Interviewer: The starting design is a nanobody against Cmr5, a CRISPR type III-B/RAMP module-associated protein from Chloroflexota.

Target: MTEQYTRQQTLQQRRAAHAWACVEQVPASIQKKYGSLVRGLPALVQSDGLGQTLAFLKAKAGGNADKEHMVAYNHIADWVSTELQADGDLLTWLLGRSTADYRRATAEALAYLNWLKRFAEAKGWQEEGQ

Starting binder: DVQLVESGGGLVQPGGSLRLSCAASGDLSGVVAFGWYRQAPGKQRELVATIVGDDLPFYADSVKGRFTISRDNAKNTVYLQMNSLRPEDTAVYYCNALKQLNELIYEDYWGQGTLVTVSS

Predicted structure:
Amino acid sequence: MTEQYTRQQTLQQRRAAHAWACVEQVPASIQKKYGSLVRGLPALVQSDGLGQTLAFLKAKAGGNADKEHMVAYNHIADWVSTELQADGDLLTWLLGRSTADYRRATAEALAYLNWLKRFAEAKGWQEEGQ
Amino acid sequence: DVQLVESGGGLVQPGGSLRLSCAASGDLSGVVAFGWYRQAPGKQRELVATIVGDDLPFYADSVKGRFTISRDNAKNTVYLQMNSLRPEDTAVYYCNALKQLNELIYEDYWGQGTLVTVSS
Repeated sequence: MTEQYTRQQTLQQRRAAHAWACVEQVPASIQKKYGSLVRGLPALVQSDGLGQTLAFLKAKAGGNADKEHMVAYNHIADWVSTELQADGDLLTWLLGRSTADYRRATAEALAYLNWLKRFAEAKGWQEEGQ
Repeated sequence: DVQLVESGGGLVQPGGSLRLSCAASGDLSGVVAFGWYRQAPGKQRELVATIVGDDLPFYADSVKGRFTISRDNAKNTVYLQMNSLRPEDTAVYYCNALKQLNELIYEDYWGQGTLVTVSS
């Protein structure tokens, strides 16, 4: 087992633990909507990019911090900004970043979103018709 | 690439126990987590438990305190110990492996499933 493999296992454990803590805090009133939202976010990031996905979430939230779109935005931003040491709002920070920084942010967001999705599934959070 | 073979399913009475096994083979480099999912008739597949890396487990609320996921790295085998079984645990149980192919791409691998029936 190489040093790089051991570090990658630890990073996945940190992502999973952080994602689990975030999912545990989702208010009951939005849990099903949050779960349905995060199930689709990895694919949206892959198809439209991280910046477009973050902009979509903010637009749908419409300034309402309690809406599932803003809660998901904040979960993504908390993880990604911490790992990349981004200051301020993540979407705004990304607009001024190099291609390398944008790629790193996208990789972290996708990895983290896969854990949010799986843990929402573990909680059974889904809207009718999912 | 990754092959998963489940075993240990069967018919058990409420309150009973079963241990499911998942033998993993093939190219396991890049596998970051193993998991157990289940699908009951008429329901969507749901995550029951996952083990991240060698030793970090997470559980669905419905099974906490009753089920334990573990792995034996020497045998490349993942286990699900199921205790205090209830009729609502009746489902086909699937082993899952999550493999990171590169920084951006993750891929799920699935076994064929093993049926667990908890009678009456």

How does it sit?

Designer: It lies across the target's helices. In the binder, numbered sequentially rather than by an antibody scheme, CDR2 covers the target's Gln13, Ala16 and Trp20, while CDR3 reaches from target Thr106 to Arg118. CDR1 and the framework add contacts. All structures and binding effects here are computed estimates, untested by experiment.

Interviewer: Should I expect tryptophan in place of the binder's Phe58, with alanine in place of Asp108, to leave binding intact or change it?

Designer: Change it, much for the worse, the predictions say. Phe58 in CDR2 rests against the target's Ala16, Ala17, Trp20 and Phe119, and Asp108 in CDR3 forms a salt bridge with target Arg118. The variant has no reliable pose, so crowding and lost charge pairing are only possible causes. The start remains the incumbent, our best design so far.

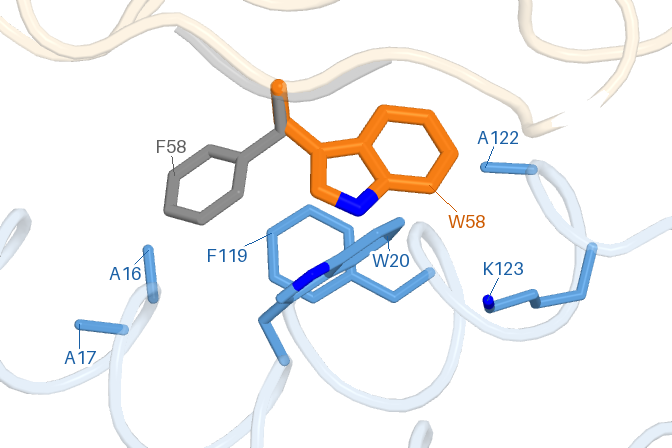
Tryptophan (orange) in place of Phe58 (gray), overlaid on the earlier pose, with target residues including Trp20 and Phe119 in blue. Each close-up shows one of several predicted models, with close polar atoms joined by dashes; only those that persist from model to model count as bonds in the text.

Interviewer: Does phenylalanine in place of Leu98, with leucine in place of Tyr106, make the association less stable?

Designer: No, predicted stability is about the same, and the incumbent stays. In CDR3, Phe98 keeps leucine's contacts with target Trp115 and Arg118 and adds Asn114. Leu106 loses tyrosine's hydrogen bond to target Gln12 and only grazes Ala111. A gain and a loss may cancel.

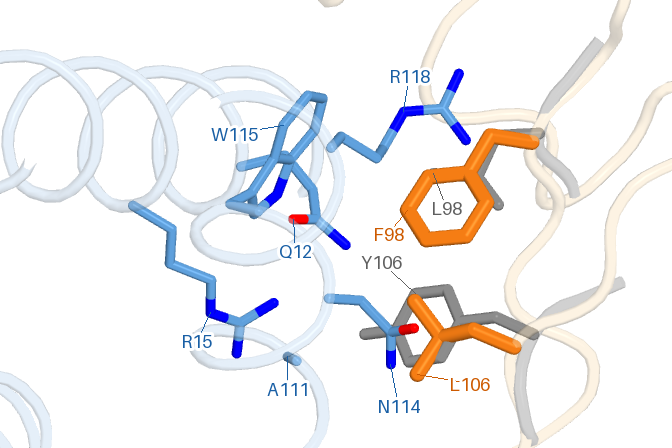
Phenylalanine in place of Leu98 and leucine in place of Tyr106, with target Gln12, Ala111, Asn114 and Trp115.

Interviewer: What do proline in place of Leu56 and tyrosine in place of Asp108 do to affinity?

Designer: They lower predicted affinity sharply, leaving no dependable pose. Leu56 lies against target Gln13, and proline might distort CDR2 there. Tyrosine cannot supply aspartate's charge opposite target Arg118. Either could be responsible.

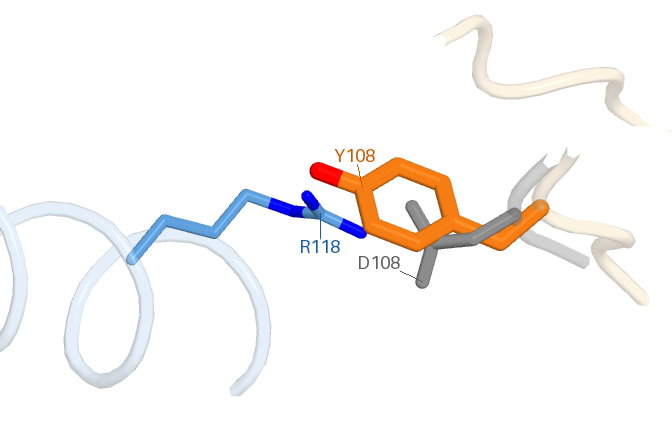
Tyrosine in place of Asp108, overlaid on the earlier pose beside target Arg118.

Interviewer: My colleague thinks the variant with tyrosine in place of Phe58 and aspartate in place of Glu103 binds more poorly than the incumbent. Is that true?

Designer: Yes, far more poorly by prediction, with no trustworthy pose. Glu103 in CDR3 only brushes target Arg103 and Ala107. Tyrosine's hydroxyl may suit the nonpolar patch around Phe58 badly, though the two mutations aren't separated.

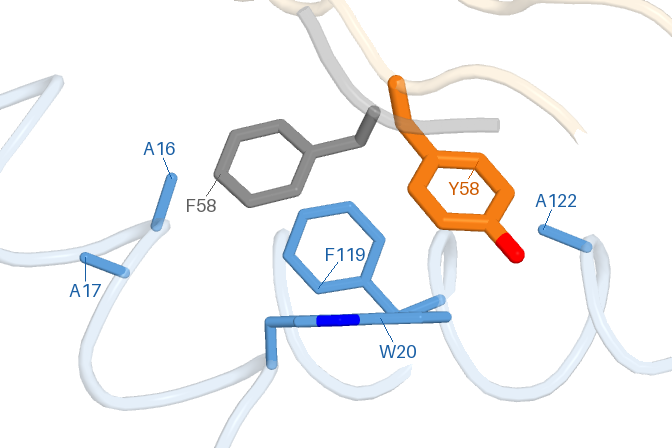
Tyrosine in place of Phe58, with target Ala16, Ala17, Trp20 and Phe119.

Interviewer: Are glutamate in place of Val32 and methionine in place of Asp108 likely to make the binder stickier?

Designer: No, it is predicted to be much less sticky, and its placement is uncertain. Val32 in CDR1 leans on target Gln12, where a charge may be costly to bury. Neutral methionine also cannot form the salt bridge to target Arg118.

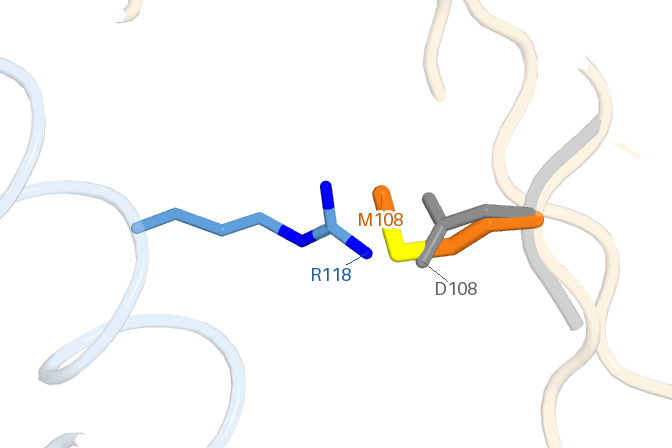
Methionine in place of Asp108, overlaid on the earlier pose beside target Arg118.

Interviewer: Claim: the variant with serine in place of Asp54 and phenylalanine in place of Leu98 beats the incumbent. Agree or disagree?

Designer: Agree, it is predicted to bind better, and both mutations carry forward. Ser54 in CDR2 gives up a hydrogen bond to target Gln9, while Phe98 again spans target Asn114, Trp115 and Arg118. The broader ring plausibly covers that helix better, this time with the binder's Tyr106 retained, but serine may contribute too.

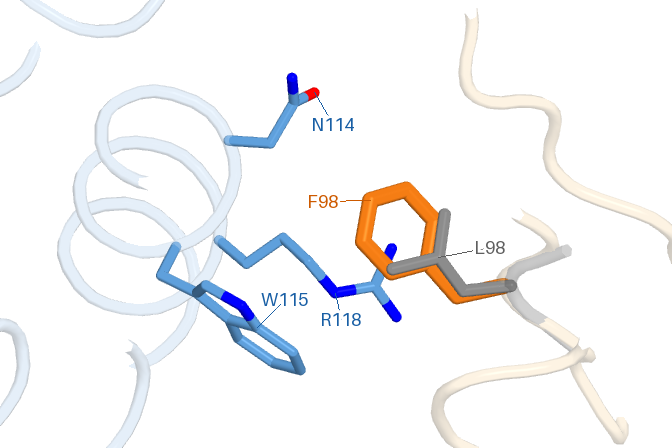
Phenylalanine in place of Leu98, with target Asn114, Trp115 and Arg118.

Interviewer: Should I expect threonine in place of Leu56 and leucine in place of Phe58 to preserve binding or change it?

Designer: Change it, with a large predicted loss. Thr56 stays against target Gln13 and adds a hydrogen bond, but Leu58 retains only Trp20 from phenylalanine's target patch. Other contacts rearrange, and binder Asp61 loses its salt bridge to target Lys123. Leucine may leave the patch underfilled.

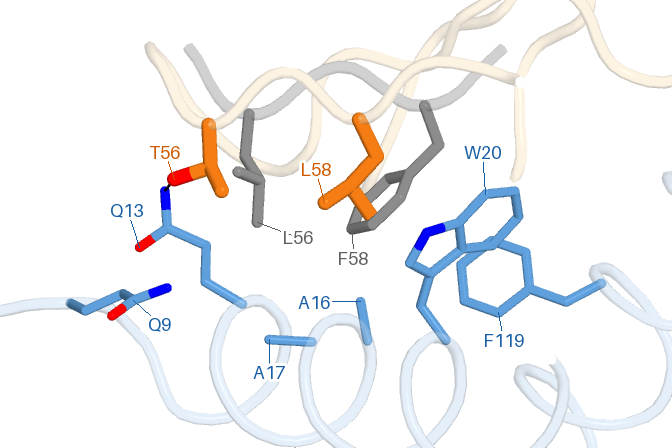
Threonine in place of Leu56 and leucine in place of Phe58, with target Gln13, Ala16, Trp20 and Phe119.

Interviewer: Do phenylalanine in place of Val32 and leucine in place of Asp55 destabilize the association?

Designer: Yes, the modelled association is far less stable, without a convincing pose. Phenylalanine may be too bulky beside target Gln12, and leucine's side chain cannot reproduce the hydrogen bond from Asp55 in CDR2 to target Gln13.

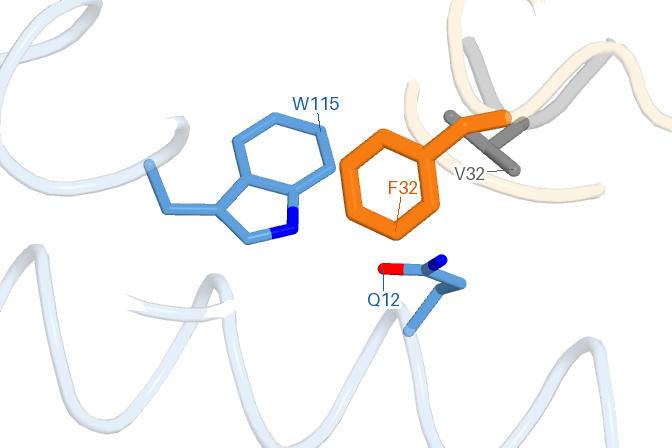
Phenylalanine in place of Val32, overlaid on the earlier pose with target Gln12 and Trp115.

Interviewer: What do leucine in place of Ser54 and tryptophan in place of Leu104 do to affinity?

Designer: Nothing meaningful; predicted affinity holds steady, and the incumbent stays. Position 54 still only skims target Gln13. In CDR3, Trp104 keeps contact with target Ala107 and Leu110 and adds Thr106, but loses a backbone hydrogen bond to target Gln46. There seems to be room for bulk, without reward.

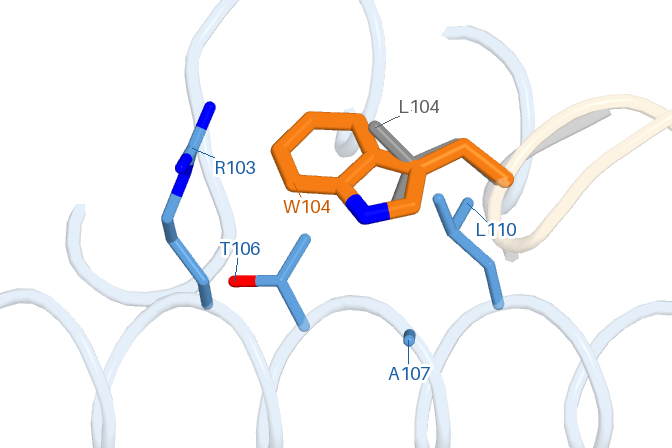
Tryptophan in place of Leu104, with target Thr106, Ala107 and Leu110.

Interviewer: With tyrosine in place of Leu104 and tryptophan in place of Asp108, my colleague expects weaker binding than the incumbent's. Your opinion?

Designer: The predictions back your colleague: far weaker, with no credible pose. Since position 104 accommodates tryptophan, I suspect the loss of Asp108's pairing with target Arg118, although tyrosine could also be at fault.

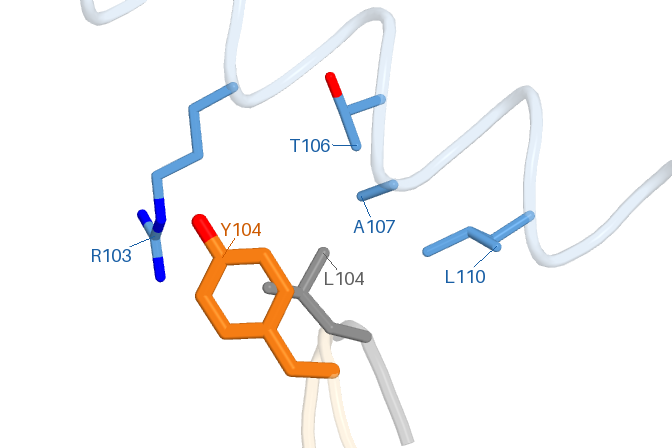
Tyrosine in place of Leu104, overlaid on the earlier pose with target Thr106, Ala107 and Leu110.

Interviewer: Are tyrosine in place of Phe34 and glutamate in place of Gln100 likely to make the binder stickier?

Designer: Yes, it is predicted to be stickier, and this becomes the incumbent. Position 34 in CDR1 has no consistent target contact either way, and position 100 in CDR3 only grazes target Gln12. Binder Tyr106 gains contact with target Asn114, while binder Glu103 loses a salt bridge to target Arg103. These contacts don't explain the gain.

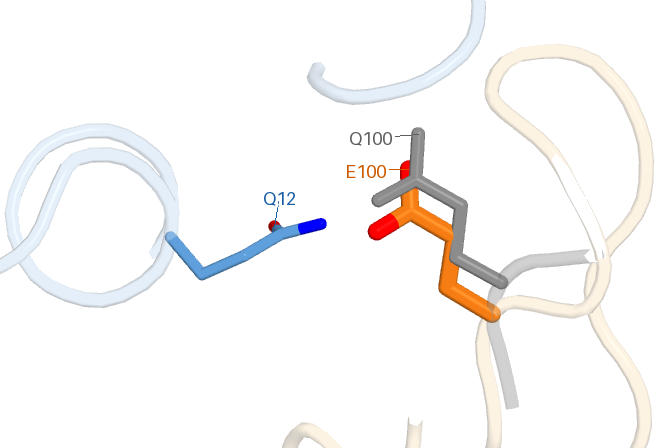
Glutamate in place of Gln100, with target Gln12.

Interviewer: Claim: leucine in place of Val52, with lysine in place of Ser54, improves on the incumbent. Agree or disagree?

Designer: Disagree; predicted binding is worse. Val52 in CDR2 nestles against target Gln13, Ala16 and Trp115. Leucine loses Ala16 and the backbone hydrogen bond to Gln13, and binder Asp55 loses its bond to Gln13 too. Lys54 finds no steady partner. The longer leucine may nudge the loop away.

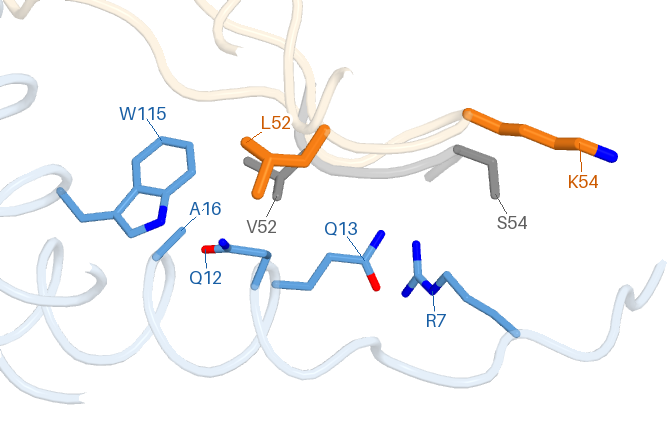
Leucine in place of Val52 and lysine in place of Ser54, with target Gln13, Ala16 and Trp115.

Interviewer: Should I expect glutamate in place of Phe98 and threonine in place of Leu104 to leave binding intact?

Designer: No, the predicted change is for the worse. Glu98 gains a hydrogen bond to target Asn114 and a salt bridge to Arg118, but loses Trp115. Thr104 keeps leucine's contacts with target Gln46 and Leu110 and adds Ala107. Polar bonds must compete with water, so they may not repay the lost aromatic packing.

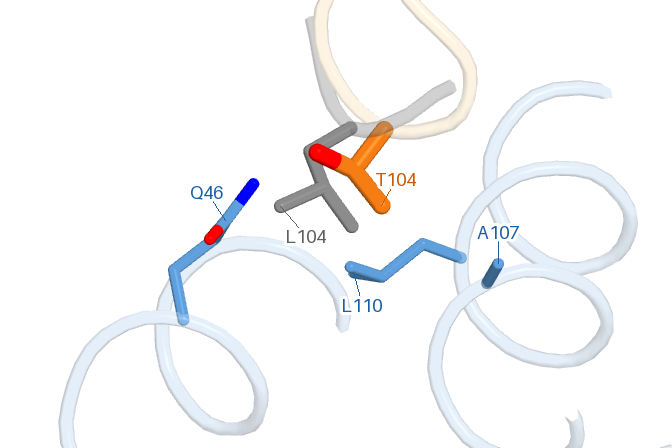
Threonine in place of Leu104, with target Gln46, Ala107 and Leu110.

Interviewer: Do tryptophan in place of Ser54 and valine in place of Phe58 make the association less stable?

Designer: Yes, computed stability falls steeply. Trp54 reaches target Tyr5, but Val58 loses target Ala16 and Ala17 while keeping Trp20 and Phe119. The new peripheral contact apparently cannot make up for a partly uncovered hydrophobic patch.

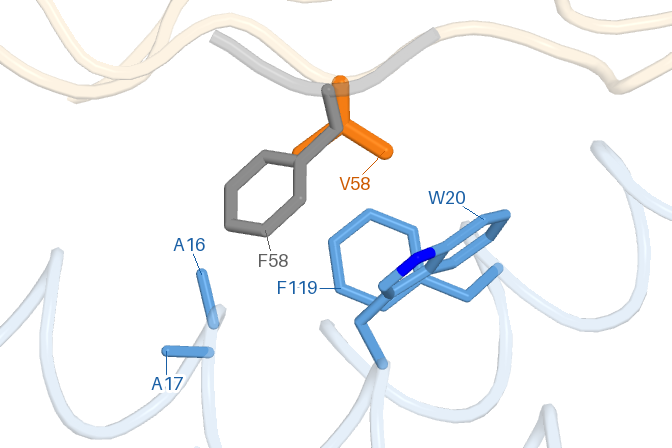
Valine in place of Phe58, with target Ala16, Ala17, Trp20 and Phe119.

Interviewer: What do glutamine in place of Glu100 and aspartate in place of Glu103 do to affinity?

Designer: They lower predicted affinity. Yet Gln100 gains hydrogen bonds to target Gln8 and Gln12, and position 103 merely brushes target Ala107 before and after. The contacts leave this loss unexplained.

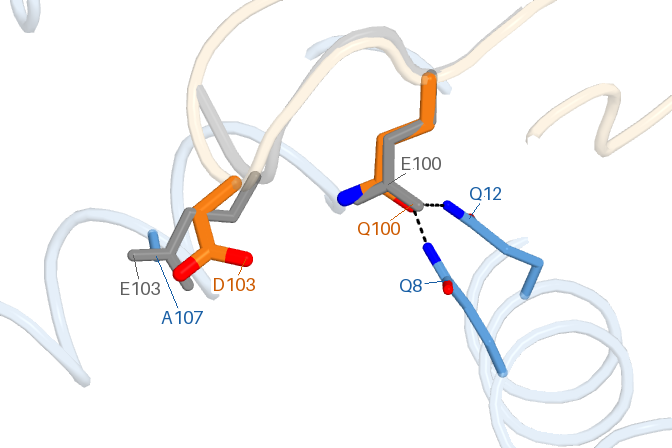
Glutamine in place of Glu100 and aspartate in place of Glu103, with target Gln8, Gln12 and Ala107.

Interviewer: For leucine in place of Phe98 with aspartate in place of Glu103, my colleague expects poorer binding than the incumbent's. Is that so?

Designer: Yes, predicted binding is far poorer. Leu98 hardly reaches target Trp115 and Arg118, Asp103 has no stable contact, and the binder shifts. The preceding variant shares Asp103 and suffers less, which suggests that the ring at 98 helps seat the binder.

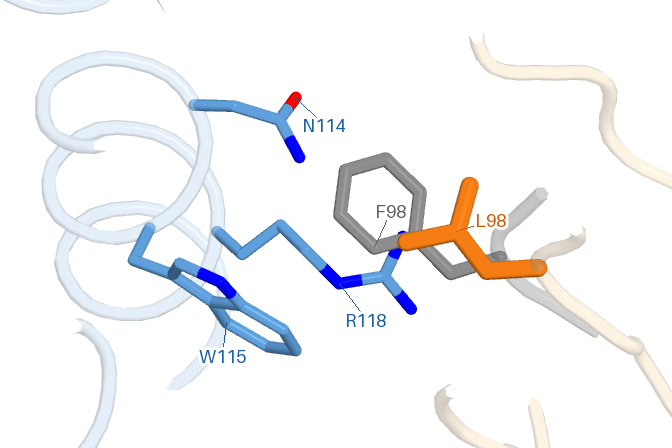
Leucine in place of Phe98, with target Asn114, Trp115 and Arg118.

Interviewer: Are aspartate in place of Tyr59 and glutamate in place of Ile105 likely to make the binder stickier?

Designer: Yes, stickier by prediction, so both are kept. Before and after, position 59 in CDR2 just skims target Trp20, as 105 in CDR3 does target Gln46. In the binder's framework, Tyr37 gains a hydrogen bond to target Glu121 and Leu47 settles against target Arg118 and Glu121, while binder Tyr106 leaves target Asn114. The benefit may be indirect.

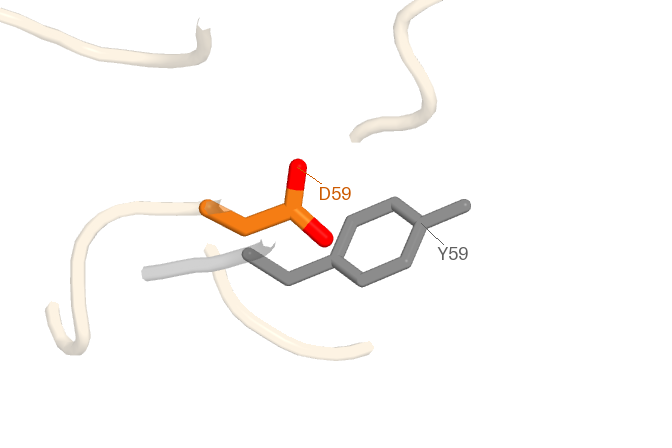
Aspartate in place of Tyr59, with no target residue close enough to draw.

Interviewer: Which design is best overall?

Designer: That one, predicted to bind far better than the start. Its mutations are Tyr34, Ser54, Asp59, Phe98, Glu100 and Glu105.

Final binder: DVQLVESGGGLVQPGGSLRLSCAASGDLSGVVAYGWYRQAPGKQRELVATIVGSDLPFDADSVKGRFTISRDNAKNTVYLQMNSLRPEDTAVYYCNAFKELNELEYEDYWGQGTLVTVSS

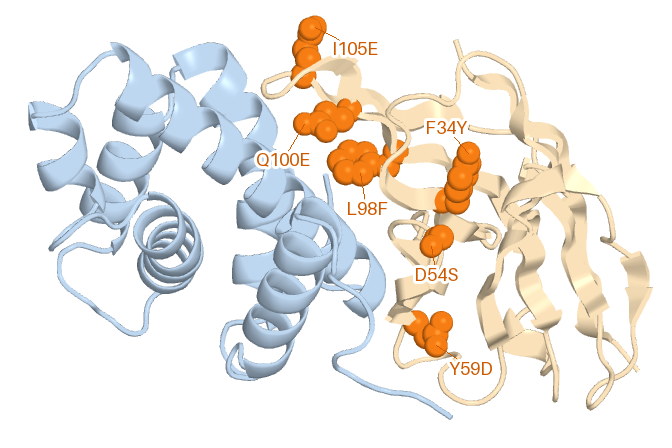
The final complex, with the target pale blue, the binder pale orange and side chains that differ from the start as orange spheres.

Interviewer: What does this target want from a binder?

Designer: The predictions favor phenylalanine at binder position 58, over target Ala16, Ala17, Trp20 and Phe119, and another at 98, against target Asn114, Trp115 and Arg118. They favor Asp108 opposite target Arg118. Around target Gln12 and Gln13, they favor keeping the binder's compact Val32 and Val52, nonpolar Leu56, and hydrogen-bonding Asp55 and perhaps Tyr106.

Binder positions 54 and 104 allow some variety, and acidic residues suit the lightly engaged 59, 100 and 105, for unclear reasons. Because the mutations come in pairs, each preference is an inference. The predictions argue against resizing Phe58, removing Asp108's charge, enlarging either valine, shortening Glu103, or trading Phe98's ring for polar bonds.